# Nanobody mutants against an Enterobacterales cytoplasmic protein

The target is a cytoplasmic protein from Enterobacterales, possibly one domain of it: MVTDEEVLTFFRRELPVVTSLRLKSIPLNPDVILQEYAEVEDVALAIDKYANKFNIDISSLNIESYYPWVIPWFFRQWFIKKPVKQLKKPLTVRMFSESAKTGRWLYD

The starting nanobody, numbered sequentially along its chain: EVQLLESGGGEVQPGGSLRLSCAASGFTFSKAIMSWYRQAPGKQREWVSTILTSGLTLYAESVKGRFTISRDNAKNTLYLQMSSLRAEDTAVYYCAKAKGPRVRPYDPDRWYWGQGTLVTVKP

Folding the sequences together gives this model.
């Protein structure tokens, strides 16, 4: 049975962490919004490897439900008079952990 | 030796459809990350779509909802179903196989390339 810790350890290893002397990395935990943590290409590749490593059926996973993500930060507020609403679902390691318990993607 | 042979290009009216195929050999197709790229005259080669080994798909914003990438691992064939075609879709379309395990759409040295197939959408 795939454990929550195995899945979290996997995503911590697979997703690049941006570190610099001027910025602290955000620790990856099960509830971090992945769309704000890493670029879509890196998240998509991590999902691909997750499915292969844990033998998970991700055929129902539609990346368009989660991307493109609207970053609520900074750039949108400075260029748009009205707040831009997020229309995409958050994507978290917990969702992958829960799906791994069943062998298939559970969300949408 | 990686070999990629595109087919299915041609002339089409605006709003029309085409299905591109890429026959692949020289590698284990089911384990490869595969992409379509295109290059219009006088422009840089542009990423169109990628399909990962699990079947997960990614699309450039300019083609979302109109193009569908797919693969048939039994036939070692990559497809691009194009619909609602526009004049700006006119380009040579290239089948591409990733050289390594990472996806880097704007790094041409990380891909093996086919010869291309021309798609012309009449103005």
């Amino acid at each position: 049975m795939v454990t929550d810790e195995e899945v979290l350890t996997f995503f911590r290893r697979e997703l690049p962490v941006v570190t610099s002397l001027r910025l602290k990395s955000i620790p990856l935990n099960p509830d971090v919004i992945l769309q704000e943590y890493a670029e879509v290409e890196d998240v998509a590749l991590a999902i691909d490897k997750y499915a292969n490593k844990f033998n998970i059926d991700i055929s129902s996973l539609n990346i368009e439900s989660y991307y493109p993500w609207v970053i609520p930060w900074f750039f949108r507020q400075w260029f748009i008079k009205k707040p831009v609403k997020q229309l995409k679902k958050p994507l978290t390691v917990r969702m992958f952990s829960e799906s791994a318990k069943t062998g298939r993607w559970l969300y949408d | 030796e990686v070999q990629l042979l595109e087919s299915g290009g041609g002339e089409v009216q605006p709003g029309g459809s085409l299905r591109l195929s890429c026959a692949a050999s020289g590698f284990t197709f089911s384990k490869a990350i595969m992409s379509w790229y295109r290059q219009a005259p006088g422009k840089q080669r542009e990423w169109v779509s990628t399909i990962l080994t699990s079947g997960l798909t990614l699309y450039a914003e300019s083609v979302k909802g109109r193009f569908t990438i797919s693969r048939d691992n039994a036939k070692n064939t990559l497809y691009l179903q194009m619909s609602s075609l526009r004049a700006e879709d006119t380009a040579v379309y290239y089948c591409a196989k990733a050289k390594g395990p990472r996806v880097r759409p704007y790094d041409p040295d990380r891909w093996y390339w086919g010869q291309g197939t021309l798609v012309t959408v009449k103005p």

Every structure and binding outcome here is predicted by computation rather than measured.

## T53G + T57I

How does the starting nanobody fare with glycine and isoleucine replacing two CDR2 threonines?

Result: It ranks far lower and cannot be placed reliably, so the start remains the working design. T53 hydrogen-bonds to target D48 and N52, while T57 only grazes target I63. Losing the hydroxyl at 53 is the likelier cause.

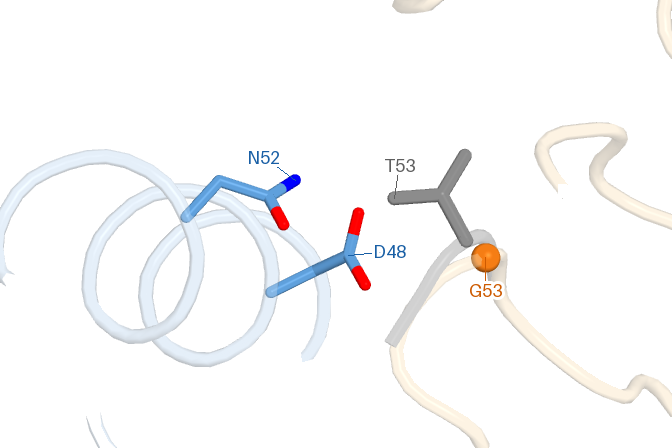
T53G beside target D48 and N52, with the old side chain gray, the new one orange and target residues blue. Each close-up shows one of several predicted models, with close polar atoms joined by dashes; the description keeps to bonds found in a majority of the models.

## I33L + L52K

What follows from leucine in CDR1 and lysine in CDR2?

Result: A large predicted loss, with an uncertain pose. I33 hardly meets target L45, but L52 rests against target A44 and D48. Lysine may bury a charge there without pairing well with the aspartate.

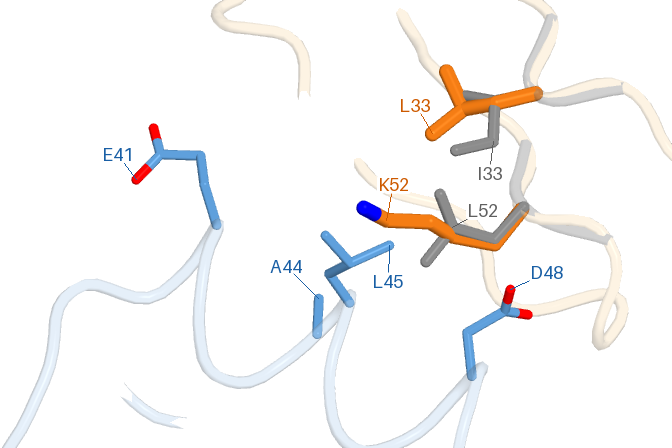
I33L + L52K overlaid on the earlier pose, near target A44, L45 and D48.

## L52I + T53K

What if these CDR2 neighbors become isoleucine and lysine?

Result: Computed binding goes down sharply, and no dependable complex emerges. Isoleucine branches closer to the backbone, perhaps fitting target A44 and D48 poorly, while lysine is probably too long to reproduce threonine's hydrogen bonds.

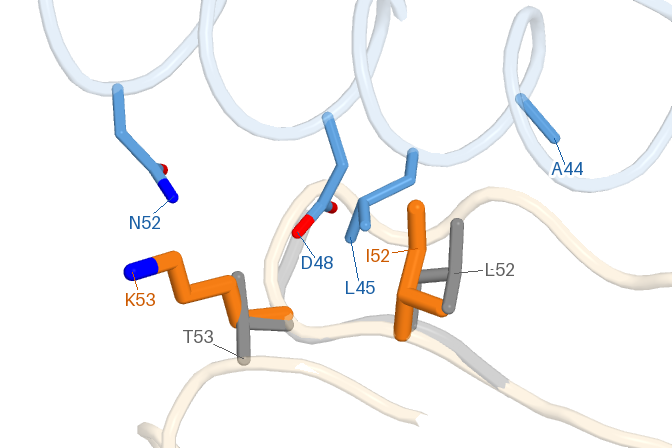
L52I + T53K overlaid on the earlier pose, near target A44, D48 and N52.

## D107N

Does neutralizing this CDR3 aspartate matter?

Result: The prediction is about level, and the mutation is not kept. Neither side chain contacts the target steadily, which may explain the indifference.

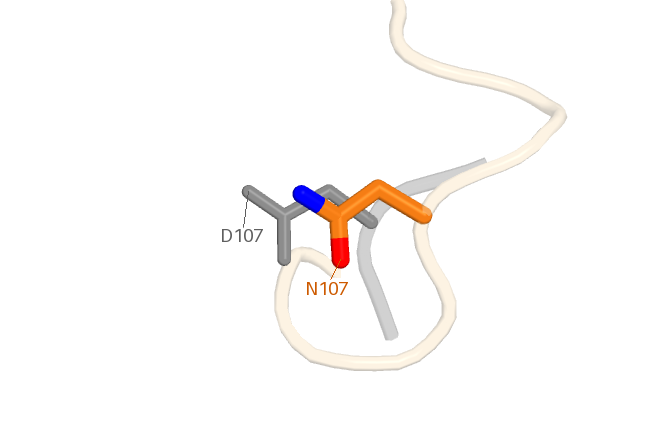
D107N, with no target residue close enough to draw.

## L56D + P101A

How do aspartate in CDR2 and alanine in CDR3 compare?

Result: The mutant comes out far behind in the prediction, its placement unresolved. L56 lies against target A44 and I47, a nonpolar patch that should suit a carboxylate badly. P101 only brushes target L45, though replacing it could loosen the loop.

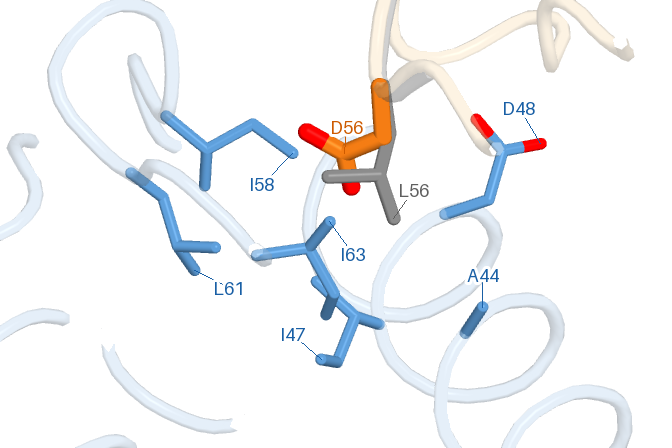
L56D overlaid on the earlier pose, near target A44, I47 and I63.

## T53R + R102Y

What happens when CDR2 gains an arginine and CDR3 trades one for tyrosine?

Result: The mutant ranks lower and lacks a trustworthy pose. Arginine may crowd the site where T53 bonds to target D48 and N52, and tyrosine cannot replace the salt bridge from R102 to target D42.

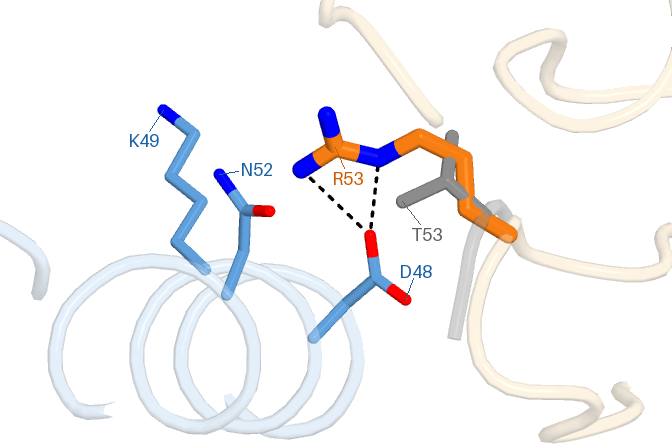
T53R beside target D48, K49 and N52.

## A98N + Y106D

What do two more polar side chains in CDR3 do?

Result: Computed binding goes down steeply, and the pose becomes doubtful. Neither original residue has a steady target partner, so the contacts do not explain this. A changed loop shape is one possibility.

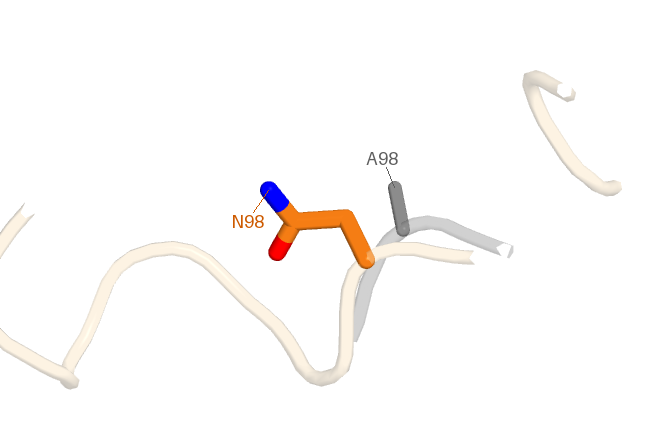
A98N overlaid on the earlier pose, with no target residue close enough to draw.

## L52K + S54K

How does a pair of CDR2 lysines fare?

Result: The mutant is predicted to bind far more weakly, with no reliable placement. Both original residues touch target D48, and S54 hydrogen-bonds to it. Opposite charge alone apparently cannot replace that close fit.

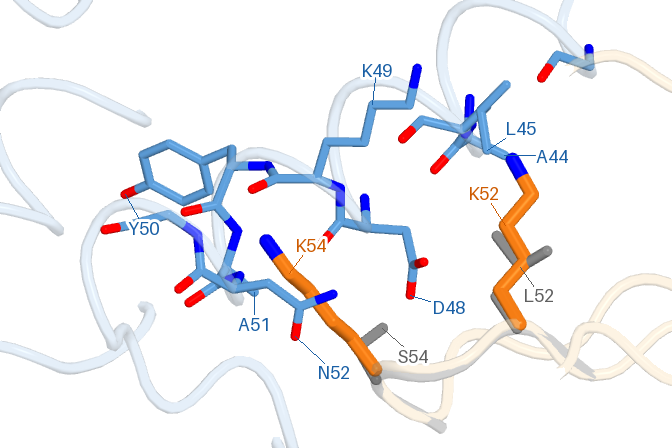
L52K + S54K overlaid on the earlier pose, near target A44, D48 and N52.

## L52I + L56Y

What if two CDR2 leucines become isoleucine and tyrosine?

Result: The predicted loss is large and the pose uncertain, so the start is still the working design. The leucines together cover target A44, I47 and D48. Both replacements are largely hydrophobic, suggesting that shape matters too.

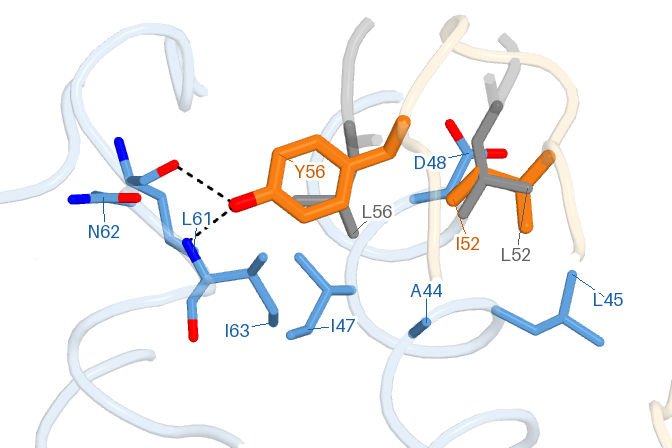
L52I + L56Y beside target A44, I47, D48 and I63.

## T57K + P105L

What comes of lysine in CDR2 with leucine in CDR3?

Result: A predicted gain, and this becomes the working design. P105 has no steady contact, whereas L105 leans against target E41, plausibly along its nonpolar stem. Position 57 still only grazes target I63. Elsewhere, binder V103 gains contact with target L45, and binder K64 loses its salt bridge to target E64. Better CDR3 packing is a reasonable explanation, though neither mutation is tested alone.

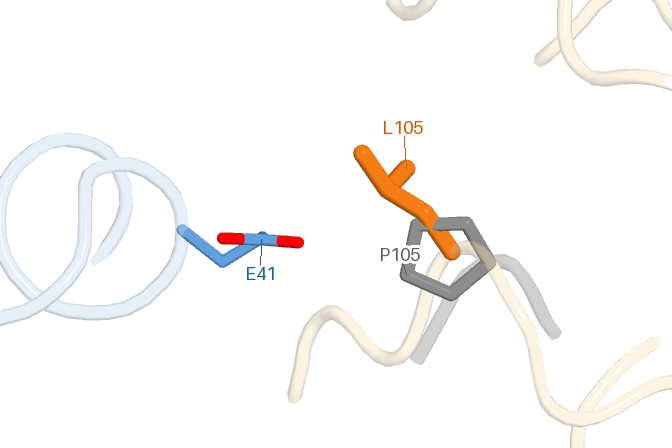
P105L beside target E41.

## S54T + G55N

How do threonine and asparagine fare at adjacent CDR2 positions?

Result: The mutant comes out far ahead in the prediction and becomes the working design. Like serine, T54 hydrogen-bonds to target D48 and nestles against it and target I58. N55 gives up glycine's faint contact with target D48. These contacts do not explain the gain, although both replacements could stiffen the loop.

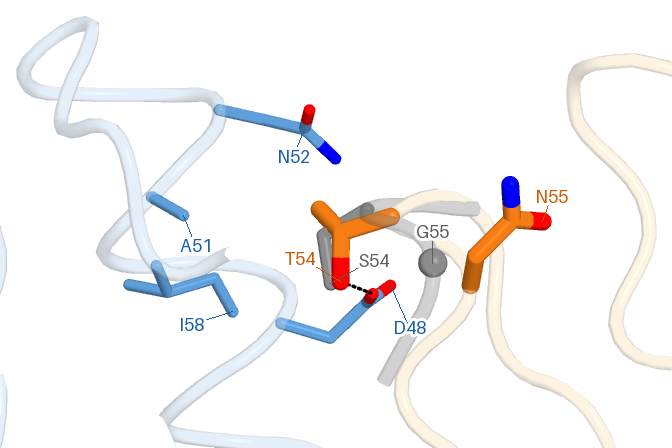
S54T + G55N beside target D48, A51, N52 and I58.

## R102L + V103I

Does a more hydrophobic CDR3 change the ranking?

Result: It ranks about the same and is not carried forward. In the working design, R102 only skims target E14, P16 and L45, so leucine may have little to replace. I103 keeps valine's contacts with target E41 and L45. New contacts from binder L52 to target L45 and binder E61 to target P68 bring no net advantage.

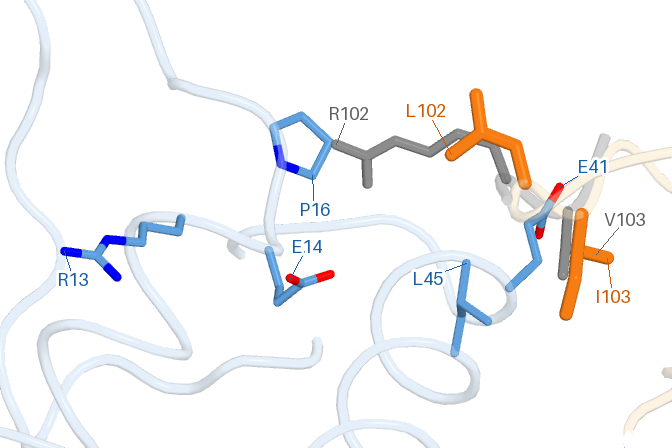
R102L + V103I beside target E14, P16, E41 and L45.

## L52K + T54Y

What is the effect of lysine and tyrosine in CDR2?

Result: The mutant ranks far lower, without a credible pose. Tyrosine probably cannot fit where T54 bonds to target D48. However, every mutant containing L52K loses heavily, so the blame cannot be assigned.

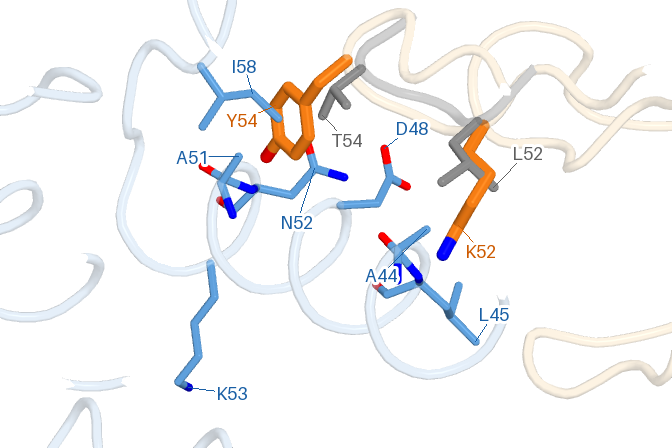
L52K + T54Y overlaid on the earlier pose, near target A44, D48 and I58.

## R102T

What if this CDR3 arginine alone becomes threonine?

Result: Computed binding is essentially unchanged, and arginine stays. Threonine retains only a light touch on target L45, suggesting that length and charge are dispensable here.

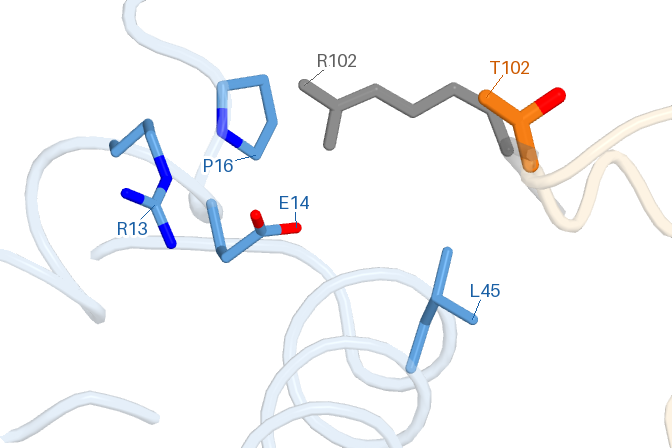
R102T beside target R13, E14, P16 and L45.

## T53S + P101E

How does serine in CDR2 combine with glutamate in CDR3?

Result: The prediction is roughly a tie, and neither is kept. Serine preserves the hydrogen bonds to target D48 and N52, suggesting that a small hydroxyl side chain suffices. E101 adds a backbone hydrogen bond to target K49, which proline merely brushes, and binder K64 regains its salt bridge to target E64.

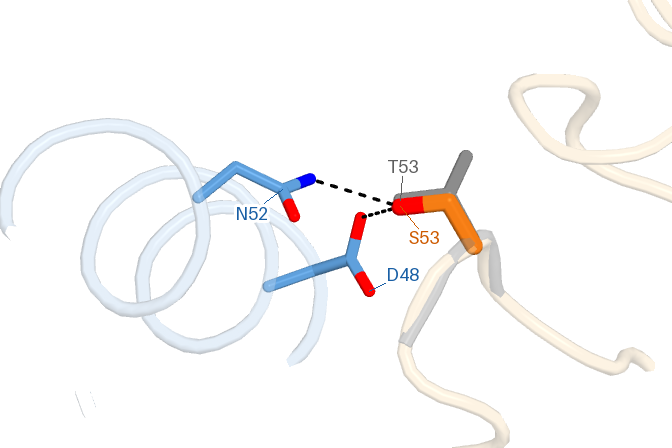
T53S beside target D48 and N52.

## T54A + L56Y

What happens when one CDR2 side chain shrinks and another grows?

Result: The mutant is predicted to bind much more weakly, and its placement is unclear. Alanine lacks the hydroxyl that T54 offers target D48, while tyrosine may overfill leucine's place on target A44 and I47.

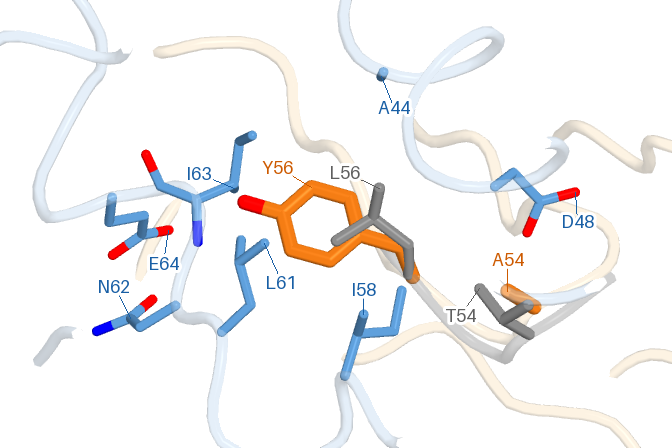
T54A + L56Y overlaid on the earlier pose, near target A44, D48, I58 and I63.

## L58H + V103G

Where do histidine in CDR2 and glycine in CDR3 leave the design?

Result: It comes out behind in the prediction. H58 keeps leucine's contact with target I63 but loses target A44. G103 loses target L45 and scarcely reaches target E41. Binder L52 and R102 pick up target L45, apparently without making up for the lost packing.

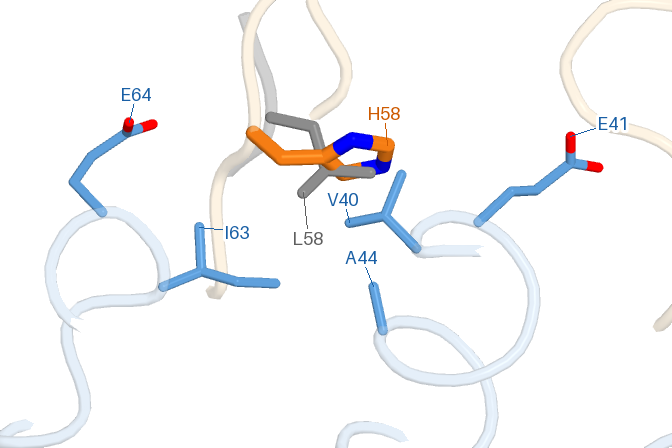
L58H beside target A44, I63 and E64.

## T53H

How does histidine compare with threonine at this CDR2 position?

Result: Computed binding goes down greatly, so threonine stays. Histidine still hydrogen-bonds to target D48, but the backbone bond to that residue disappears, as does the bond to target N52. Binder T54 also loses contact with target I58, suggesting that the ring displaces the loop.

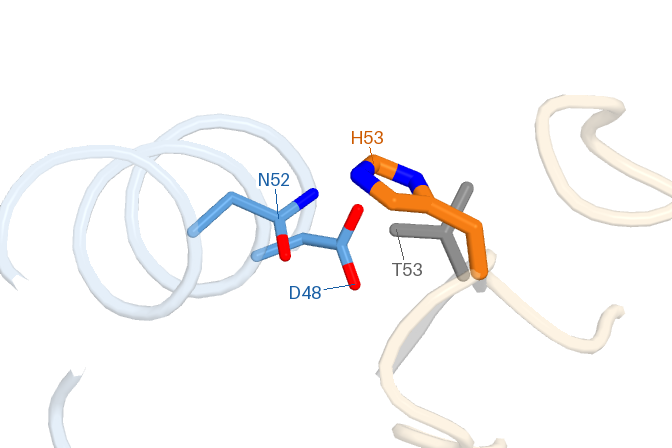
T53H beside target D48 and N52.

## V103L

What does lengthening this CDR3 valine to leucine do?

Result: The mutant is predicted to bind more tightly and becomes the working design. Leucine meets the same target residues, E41 and L45, while binder L52 loses contact with target A44. The contacts alone do not explain the gain, but leucine may fill the space better.

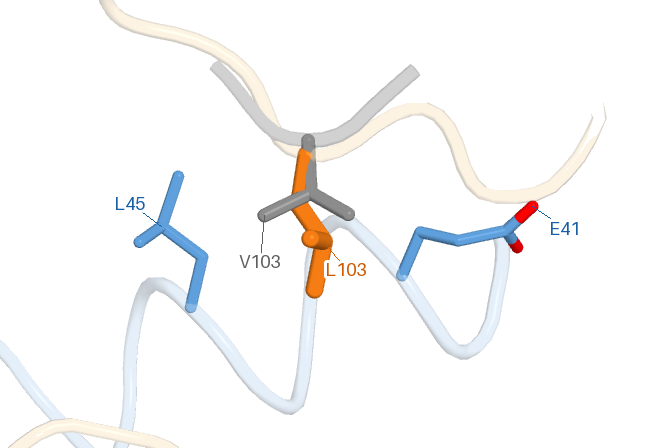
V103L beside target E41 and L45.

## S54T + G55N + T57K + V103L + P105L

The best design overall carries these mutations and ranks far higher than the start, with a confidently modeled interface: EVQLLESGGGEVQPGGSLRLSCAASGFTFSKAIMSWYRQAPGKQREWVSTILTTNLKLYAESVKGRFTISRDNAKNTLYLQMSSLRAEDTAVYYCAKAKGPRLRLYDPDRWYWGQGTLVTVKP

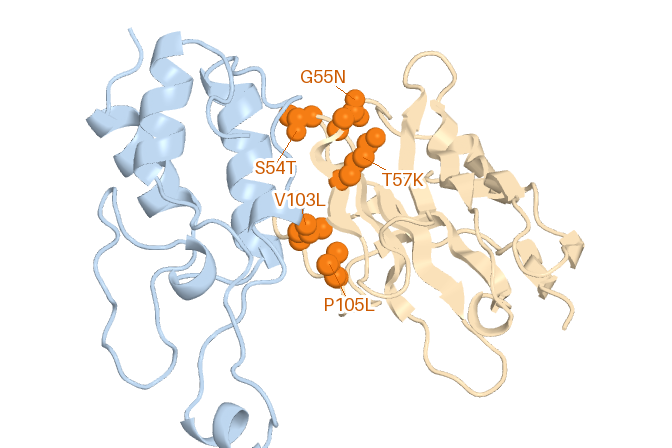
The final complex, with the target pale blue, the binder pale orange and side chains that differ from the start as orange spheres.

## What this target wants from a binder

The predictions favor small hydroxyl side chains at binder positions 53 and 54, where both hydrogen-bond to target D48 and 53 also reaches target N52. Around them, they favor leucines at 52, 56 and 58, which together cover target A44, I47, D48 and I63. Binder T54 with N55, and K57 with L105, are supported only as pairs.

In CDR3, they favor leucine at 103 against target E41 and L45, with binder L105 also meeting target E41. Binder R102 and R104 form salt bridges to target D42 in the final model, although 102 tolerates replacement in an earlier design and 104 is untested. Framework E61 and K64 add contacts with target P68 and E64, respectively.

The predictions disfavor bulky residues or loss of the hydroxyl at binder 53 and 54, lysine or isoleucine at 52, aspartate or tyrosine at 56, and the pairs L58H + V103G and A98N + Y106D. Apart from T53H, these warnings all come from double mutants, so each mutation's share remains uncertain.